# Nanobody Recognition of a Gaiavirus Minor Tail Protein

## The target surface and the starting interface

The binder covers a largely greasy face of the target: a strand carrying L6, V8 and A10, helix residues W23, F29, M32 and A33, and a rim near the C-terminus where L83 and H86 sit close to R36. The target is the minor tail protein from Gaiavirus, possibly one domain of it. Structures and binding outcomes here are all computed, not measured, so every effect is a prediction.

Target sequence: MRTRTLEVIAPITPDMEVDVLRWLNRESFEIMAEDRGLMVIDYIETELDPKTISRESRELMPDARWVEFKVVCKYQPEIEELLNQHLGRQDD

The binder is a nanobody, numbered sequentially along its chain.

Starting nanobody: EVQLVESGGGLVQAGESLRLSCAASGSLFGIFLVGWYRQPPGKQREGVAAIILELFTVYAESVKGRFAISKANAKNTVYLQMNSLRPEDTAVYYCKVINALGPYWGQGTQVTVSS

The predicted pose of the binder on its target:
Amino acid sequence: MRTRTLEVIAPITPDMEVDVLRWLNRESFEIMAEDRGLMVIDYIETELDPKTISRESRELMPDARWVEFKVVCKYQPEIEELLNQHLGRQDD
Amino acid sequence: EVQLVESGGGLVQAGESLRLSCAASGSLFGIFLVGWYRQPPGKQREGVAAIILELFTVYAESVKGRFAISKANAKNTVYLQMNSLRPEDTAVYYCKVINALGPYWGQGTQVTVSS
């Protein structure tokens, strides 16, 4: 089995929740990951220090919490190439 | 900074299909959400379909089974395939991206579905 961590930073505001917060939990990601041949083994949210966010973004969204999402998945090596195609040129 | 351009809207009859495209330019590192929203006449904008964390697809209940979101490999383009269109799908459709720097919206493309 191989492991992949999906990481993104996003502004989370109270008024975006109907579409997004409903899906931002471990159980929802476990369901979606199973369709892709992935097993979720960890789900981590880390609230970022506002000082790391640009002034422009903070002014545009003064009520936002800036959260780094990490979803740690296991998968069989056979799907590695398909997984990389879905993620595109995002790899570091 | 991301610029988004939608295309593919138009006038169709109920039961027909349309495919919307959203071409993105600029840097797309760290995309939390890319997707489609719509604003029906006289109503608030609502979510339609999205790709979250670059991999996971979600749909509004009203479009499940009829609409499909997809992403073109290496083209910075997101598609919305809309099948079995209904008059209630009539709306301006917007592409949206959320990354660490905030939300970005396209200018919208009109979809009109007549009986």
């Amino acid at each position: 089995m191989r492991t992949r961590t999906l990481e993104v930073i996003a502004p989370i505001t109270p008024d975006m929740e109907v579409d997004v917060l409903r899906w931002l939990n471990r159980e929802s990601f476990e369901i979606m990951a199973e369709d892709r041949g992935l097993m979720v083994i960890d789900y981590i949210e880390t609230e970022l220090d506002p000082k790391t966010i640009s002034r422009e973004s903070r002014e545009l969204m003064p009520d936002a919490r800036w959260v780094e999402f990490k979803v740690v998945c296991k998968y069989q090596p056979e799907i590695e190439e398909l997984l990389n195609q879905h993620l595109g040129r995002q790899d570091d | 900074e991301v610029q988004l351009v939608e295309s593919g809207g138009g006038l169709v009859q109920a039961g027909e299909s349309l495919r919307l495209s959203c071409a993105a330019s600029g840097s797309l590192f760290g995309i939390f959400l890319v997707g489609w929203y719509r604003q029906p006449p006289g109503k608030q904008r609502e979510g339609v379909a999205a790709i979250i964390l670059e991999l996971f697809t979600v749909y509004a209940e009203s479009v499940k089974g009829r609409f499909a979101i997809s992403k073109a490999n290496a083209k910075n383009t997101v598609y919305l395939q809309m099948n079995s269109l209904r008059p209630e799908d009539t709306a301006v459709y917007y592409c949206k991206v959320i990354n660490a720097l905030g939300p970005y919206w396209g200018q919208g493309t009109q979809v009109t579905v007549s009986s």

In the starting model, CDR1 residue F32 packs against the target's V8, A10, V20, L24 and F69. From CDR2, F56 reaches L6, F29, M32 and A33, while L55 packs on R36, L83 and H86 and its backbone hydrogen-bonds to R36. CDR3 lies along I9, P11, S57 and M61.

## CDR2 and CDR3 across the strand and helices

Round 1 combines V58→G in CDR2 with A100→S in CDR3. The V58→G/A100→S variant is set against the starting design, and its predicted binding to the target is found to be superior. V58 packs on the target's W23, which G58 only grazes. A100 shares a backbone hydrogen bond with I9; the backbone of S100 bonds to S57 instead. The whole pose shifts, and the binder's Y37 gains a hydrogen bond to D19 while A50 settles on W23. The shift may matter more than either local contact, but the two mutations cannot be separated. Both carry forward.

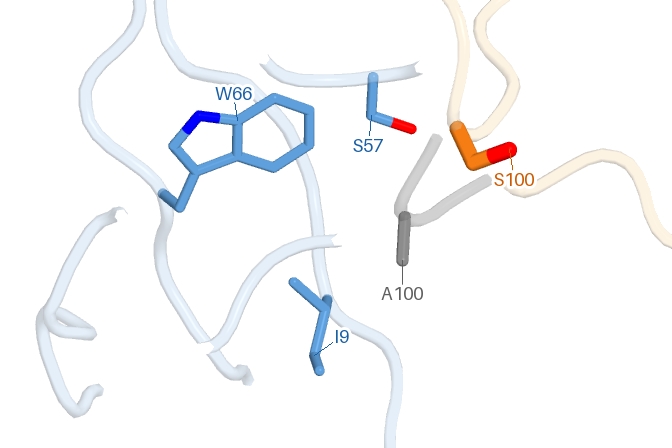
Close-up of A100→S near target residues I9, S57 and W66, with the old side chain in gray, the new one in orange and the target in blue. Throughout, dashed lines are the polar contacts of just the one model drawn; some don't hold up in repeat predictions, and the text doesn't count them.

Round 2 combines F56→R in CDR2 with I98→S in CDR3. The short version for F56→R/I98→S: likely much worse binding. In the running best, F56 sits among the target's L6, F29, M32, A33 and L38, and I98 packs on M16. The variant yields no pose reliable enough to read new contacts from. Placing a positive charge among those greasy residues is a plausible cost, though the share owed to S98 is unknown. The running best is unchanged.

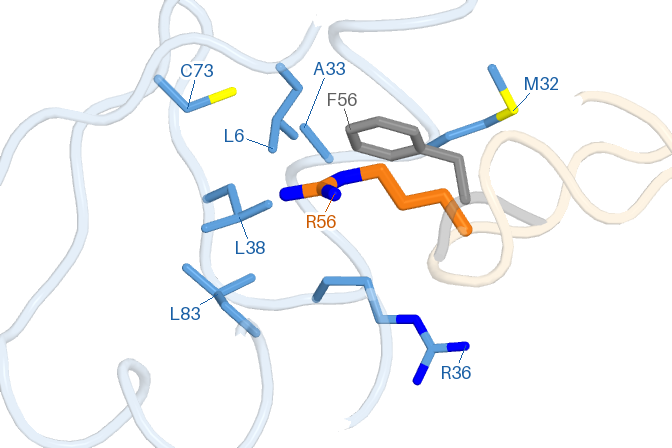
Close-up of F56→R laid onto the earlier design's pose, with target residues L6, M32, A33, R36, L38, C73 and L83.

Round 3 pairs L55→E with T57→S, both in CDR2. Basically, L55→E/T57→S pushes predicted binding downward. L55 packs on the target's R36, L83 and H86, and its backbone bonds to R36; T57 only brushes M32 and R36. Neither replacement has a trustworthy modelled position. An acidic side chain might seem suited to R36, but it also gives up greasy packing against L83, which may be the larger effect. Neither mutation is kept.

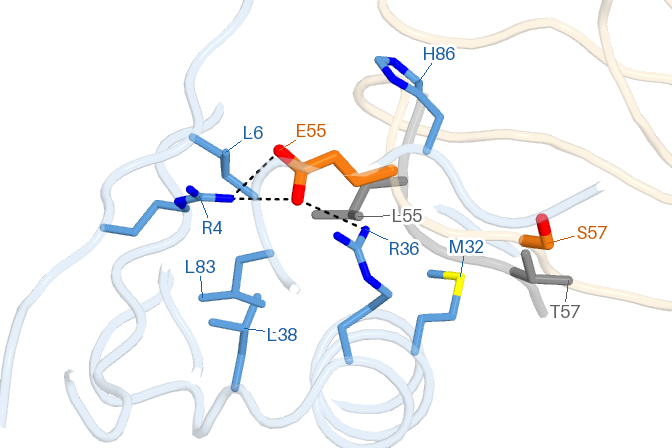
Close-up of L55→E and T57→S, with target residues R4, L6, M32, R36, L38, L83 and H86.

## CDR1 over the strand

Round 4 joins F32→L in CDR1 to L101→M in CDR3. The F32→L/L101→M variant is set against the running best, and its predicted binding is found to be superior. L32 keeps all the contacts of F32, with V8, A10, L24 and F69 on the target. L101 packs on E56 and L60, whereas M101 lightly touches P11, S57 and M61. Elsewhere, the binder's L53 gains V71, and N73, a framework residue, reaches Q90 and D91. A smaller side chain at 32 evidently still fills its site, but the gain cannot be assigned to one mutation. The pair becomes part of the running best.

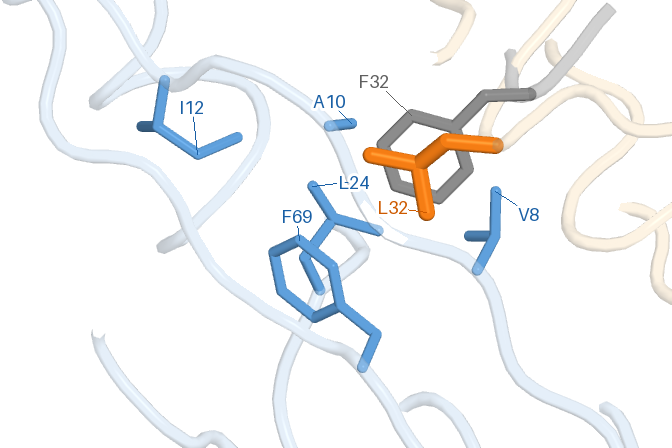
Close-up of F32→L, with target residues V8, A10, I12, L24 and F69.

Round 5 tests F29→S in CDR1 alone. The short version for F29→S: likely better binding. F29 packs only on the target's R89, and S29 makes no steady contact at all. Nearby, the side chain of N73 exchanges its contacts with Q90 and D91 for a hydrogen bond to the backbone of Q85. One inference is that a large greasy ring earns little at this sparsely contacted edge, where a small polar residue is more at ease. S29 carries forward.

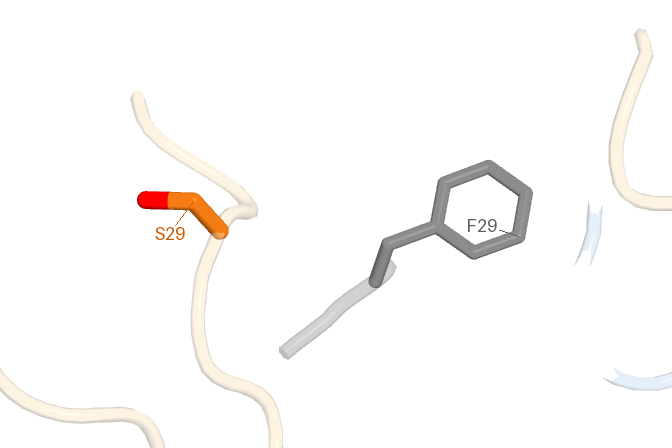
Close-up of F29→S, with the old binder laid onto the new pose and no target residue close enough to be drawn.

## The CDR2 ridge and its CDR1 neighbors

Round 6 pairs I52→F with L55→K, both in CDR2. Basically, I52→F/L55→K pushes predicted binding sharply downward. I52 packs on the target's W23, F29 and M32. L55 now touches L6, R36, L38, L83 and H86, with its backbone bond to R36 intact. No dependable pose emerges for the variant. Lysine brings a positive charge close to R36, a likely penalty, while the effect of the bulkier F52 remains unresolved. The running best stands.

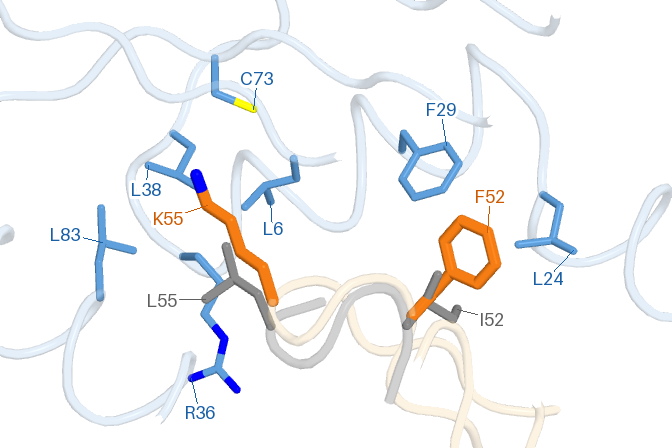
Close-up of I52→F and L55→K laid onto the earlier design's pose, with target residues L6, L24, F29, R36, L38, C73 and L83.

Round 7 joins I31→L in CDR1 to E54→V in CDR2. The I31→L/E54→V variant is set against the running best, and its predicted binding is found to be far inferior. Residue 31 grazes the target's V8 either way. E54 skims H86 and L87, while V54 packs on L87. Yet two framework side chains let go: K71 loses its hydrogen bond to the backbone of H86, and N73 its bond to the backbone of Q85. Those losses may outweigh the new greasy contact. Neither mutation is adopted.

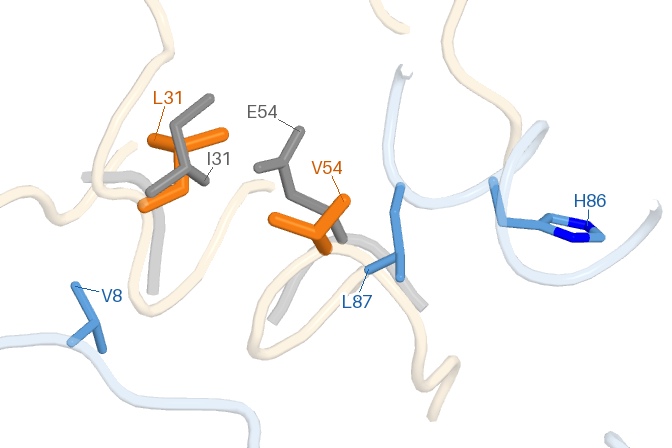
Close-up of E54→V and I31→L, with target residues V8, H86 and L87.

Round 8 combines G30→E in CDR1 with L53→G in CDR2. The short version for G30→E/L53→G: likely much worse binding. L53 packs on the target's L6, V8, F29 and V71; G53, with no side chain, merely brushes L6 and V8. G30 lies lightly against V8, and E30 finds no steady partner. T57 gains a hydrogen bond to R36, but the K71 and N73 bonds disappear again. Lost greasy packing at 53 is a reasonable explanation, though E30 may contribute. The earlier design stays in place.

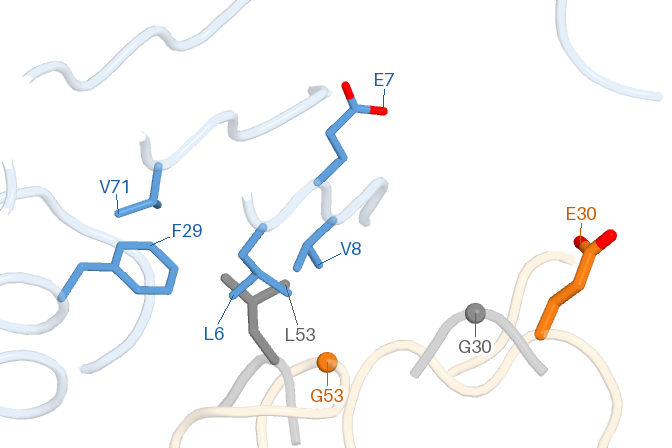
Close-up of L53→G and G30→E, with target residues L6, E7, V8, F29 and V71.

Round 9 combines G30→M in CDR1 with L55→W in CDR2. Basically, G30→M/L55→W pushes predicted binding sharply downward. M30 packs on the target's V8, and W55 retains R36, L38, L83 and H86 along with the backbone bond, losing only L6. The local contacts therefore look healthy. The K71 and N73 bonds are absent, however, so added bulk may disturb the fit nearby; which mutation is responsible is unclear. Neither is retained.

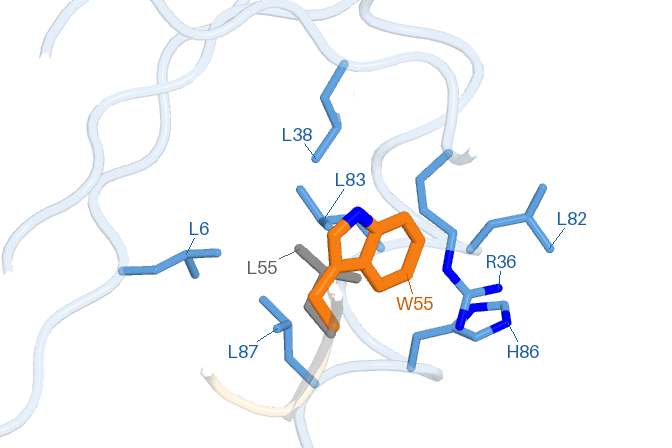
Close-up of L55→W, with target residues L6, R36, L38, L82, L83, H86 and L87.

## CDR3 along the strand edge

Round 10 pairs F56→V in CDR2 with I98→Y in CDR3. The F56→V/I98→Y variant is set against the running best, and its predicted binding is found to be far inferior. F56 fills the space between the target's L6, F29, M32, A33 and L38, and I98 packs on M16. The model does not place the new side chains reliably. Valine is greasy but much smaller than phenylalanine, so underfilling is likely, with Y98 a possible second cause. F56 and I98 remain.

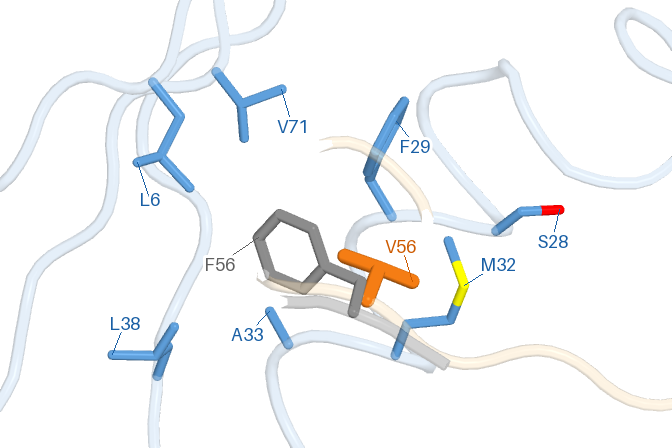
Close-up of F56→V laid onto the earlier design's pose, with target residues L6, S28, F29, M32, A33, L38 and V71.

Round 11 joins L32→F in CDR1 to S100→E in CDR3. The short version for L32→F/S100→E: likely much worse binding. F32 keeps the target contacts of L32 and adds I12. E100, like S100, only skims its surroundings, which include I9, P11 and W66. I52 loses M32 and L53 loses V71, while I98 gains P11. These modest changes do not account for so large a drop; a negative charge beside greasy residues is one possible cost. L32 and S100 stay.

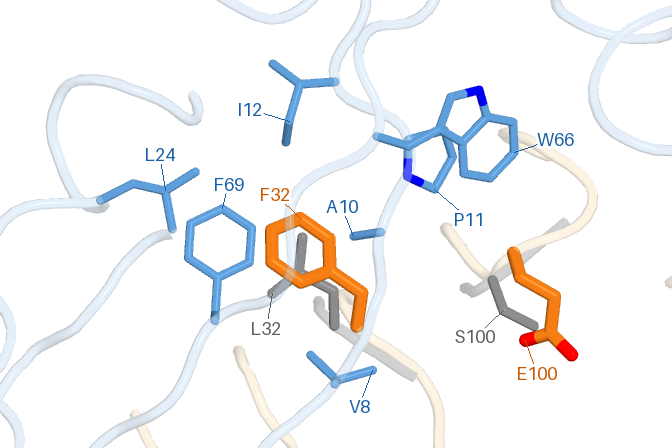
Close-up of L32→F and S100→E, with target residues V8, A10, P11, I12, L24, W66 and F69.

Round 12 tests N99→S in CDR3 alone. Basically, N99→S pushes predicted binding nowhere. Both residues graze the target's A10 and P11. The side chain of S100 gains a hydrogen bond to the backbone of I9, while N73 loses its bond to Q85. A swap between small polar residues at a lightly touched position plausibly changes little. With no predicted gain, N99 is kept.

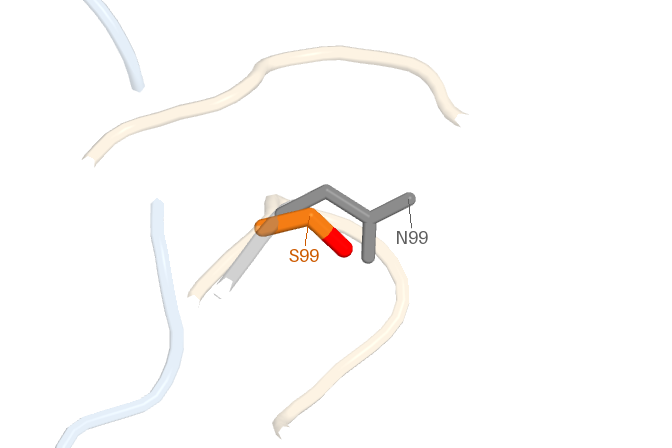
Close-up of N99→S, with no target residue close enough to be drawn.

## Fine fit at the CDR2 tip and CDR3

Round 13 tests L55→M in CDR2 alone. The L55→M variant is set against the running best, and its predicted binding is found to be inferior. M55 keeps the backbone bond to R36 and packing on the target's L6, L38 and L83. It gains L87 but no longer packs on R36 or H86, and N73 loses its bond to Q85. Methionine's longer, more flexible chain probably fits less well than leucine's. L55 is retained.

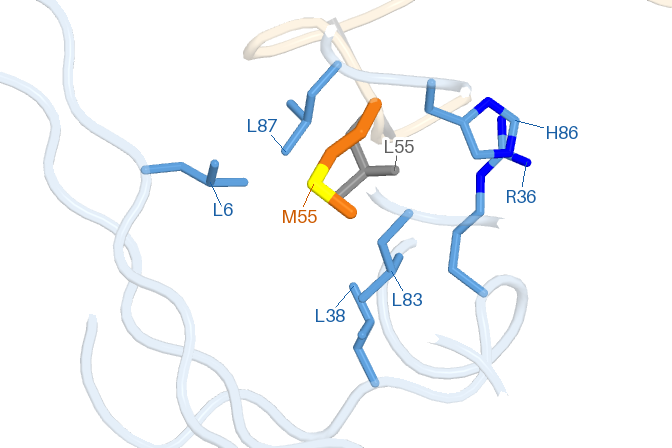
Close-up of L55→M, with target residues L6, R36, L38, L83, H86 and L87.

Round 14 tests F56→L in CDR2 alone. The short version for F56→L: likely much worse binding. L56 still packs on the target's F29, M32 and A33 but no longer reaches L6 or L38. The K71 and N73 hydrogen bonds vanish too. Leucine is smaller and lacks the aromatic ring, so it likely leaves the site underfilled. The running best keeps F56.

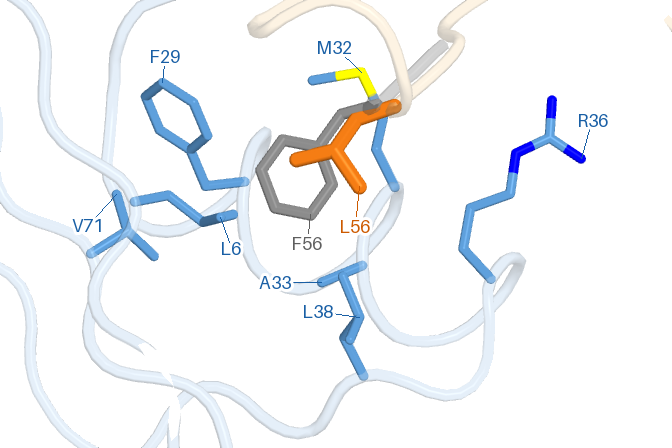
Close-up of F56→L, with target residues L6, F29, M32, A33, R36, L38 and V71.

Round 15 tests S100→L in CDR3 alone. Basically, S100→L pushes predicted binding downward. S100 lightly touches the target's I9, A10, P11 and W66; L100 packs more firmly on I9. N73 loses its bond to Q85, but round 12 shows the same loss without a predicted penalty. The contacts leave the decline largely unexplained. S100 remains.

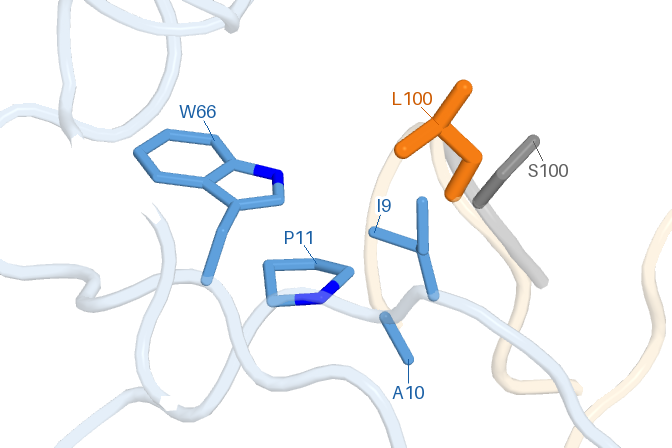
Close-up of S100→L, with target residues I9, A10, P11 and W66.

Round 16 combines L33→F in CDR1 with L55→R in CDR2. The L33→F/L55→R variant is set against the running best, and its predicted binding is found to be far inferior. L33 packs on the target's W23, and L55 holds its usual place beside L6, R36, L38, L83 and H86. The variant has no reliable pose. Arginine puts positive charge next to R36, a likely source of repulsion, but F33 could also contribute. Neither mutation is accepted.

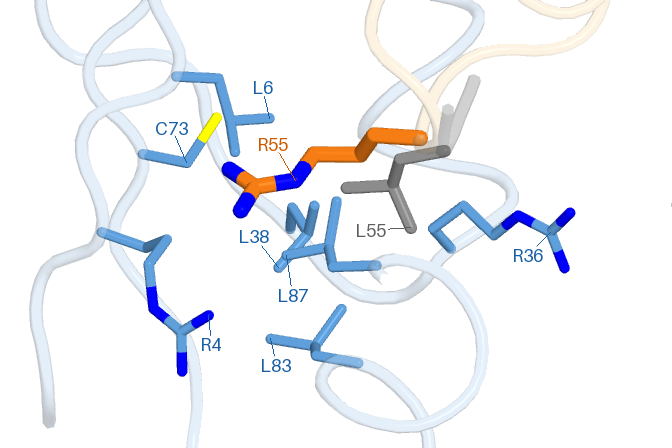
Close-up of L55→R laid onto the earlier design's pose, with target residues R4, L6, R36, L38, C73, L83 and L87.

## The overall best design

The overall best is the design from round 5, carrying F29→S, F32→L, V58→G, A100→S and L101→M. Its binding is predicted to be far better than that of the starting nanobody, and confidence in its modelled interface is moderate.

Overall best nanobody: EVQLVESGGGLVQAGESLRLSCAASGSLSGILLVGWYRQPPGKQREGVAAIILELFTGYAESVKGRFAISKANAKNTVYLQMNSLRPEDTAVYYCKVINSMGPYWGQGTQVTVSS

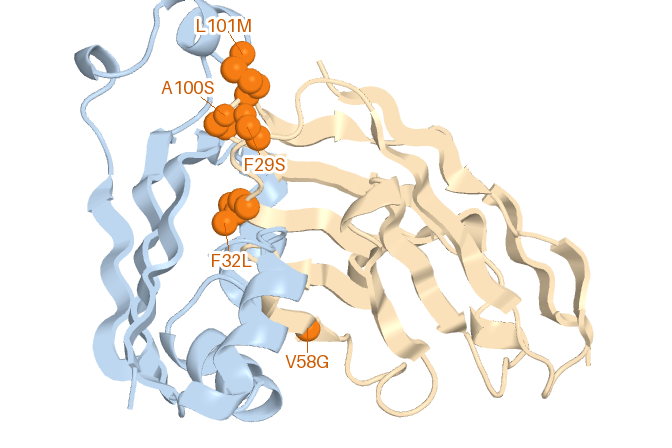
The whole final complex, with the target in pale blue, the binder in pale orange and the side chains that differ from the start as orange spheres.

## What this target wants from a binder

The predictions favor a greasy CDR2 ridge with closely matched shapes. Position 56 wants phenylalanine among L6, F29, M32, A33 and L38: leucine alone falls far short, and valine and arginine fail in pairs. Position 55 wants leucine beside R36, L83 and H86. Methionine alone is worse, and every pair carrying glutamate, lysine, arginine or tryptophan there also declines. L53 and I52 appear valuable, as does L33 on W23, though their replacements were tested only alongside other mutations.

At the margins, smaller is often safer. S29 is favored over phenylalanine, S100 over leucine, and position 99 accepts asparagine or serine equally. L32 and G58 belong to favorable pairs, so their individual value is uncertain, as is the case for keeping G30 and I98.

The side chains of K71 and N73 can bond to the target's backbone at H86 and Q85. Losing the K71 bond accompanies large predicted declines, but it may be a symptom rather than a cause; losing the N73 bond alone is not decisive. The predictions advise against placing charge in the greasy CDR2 site, shrinking F56, or assuming that an extra contact means stronger binding.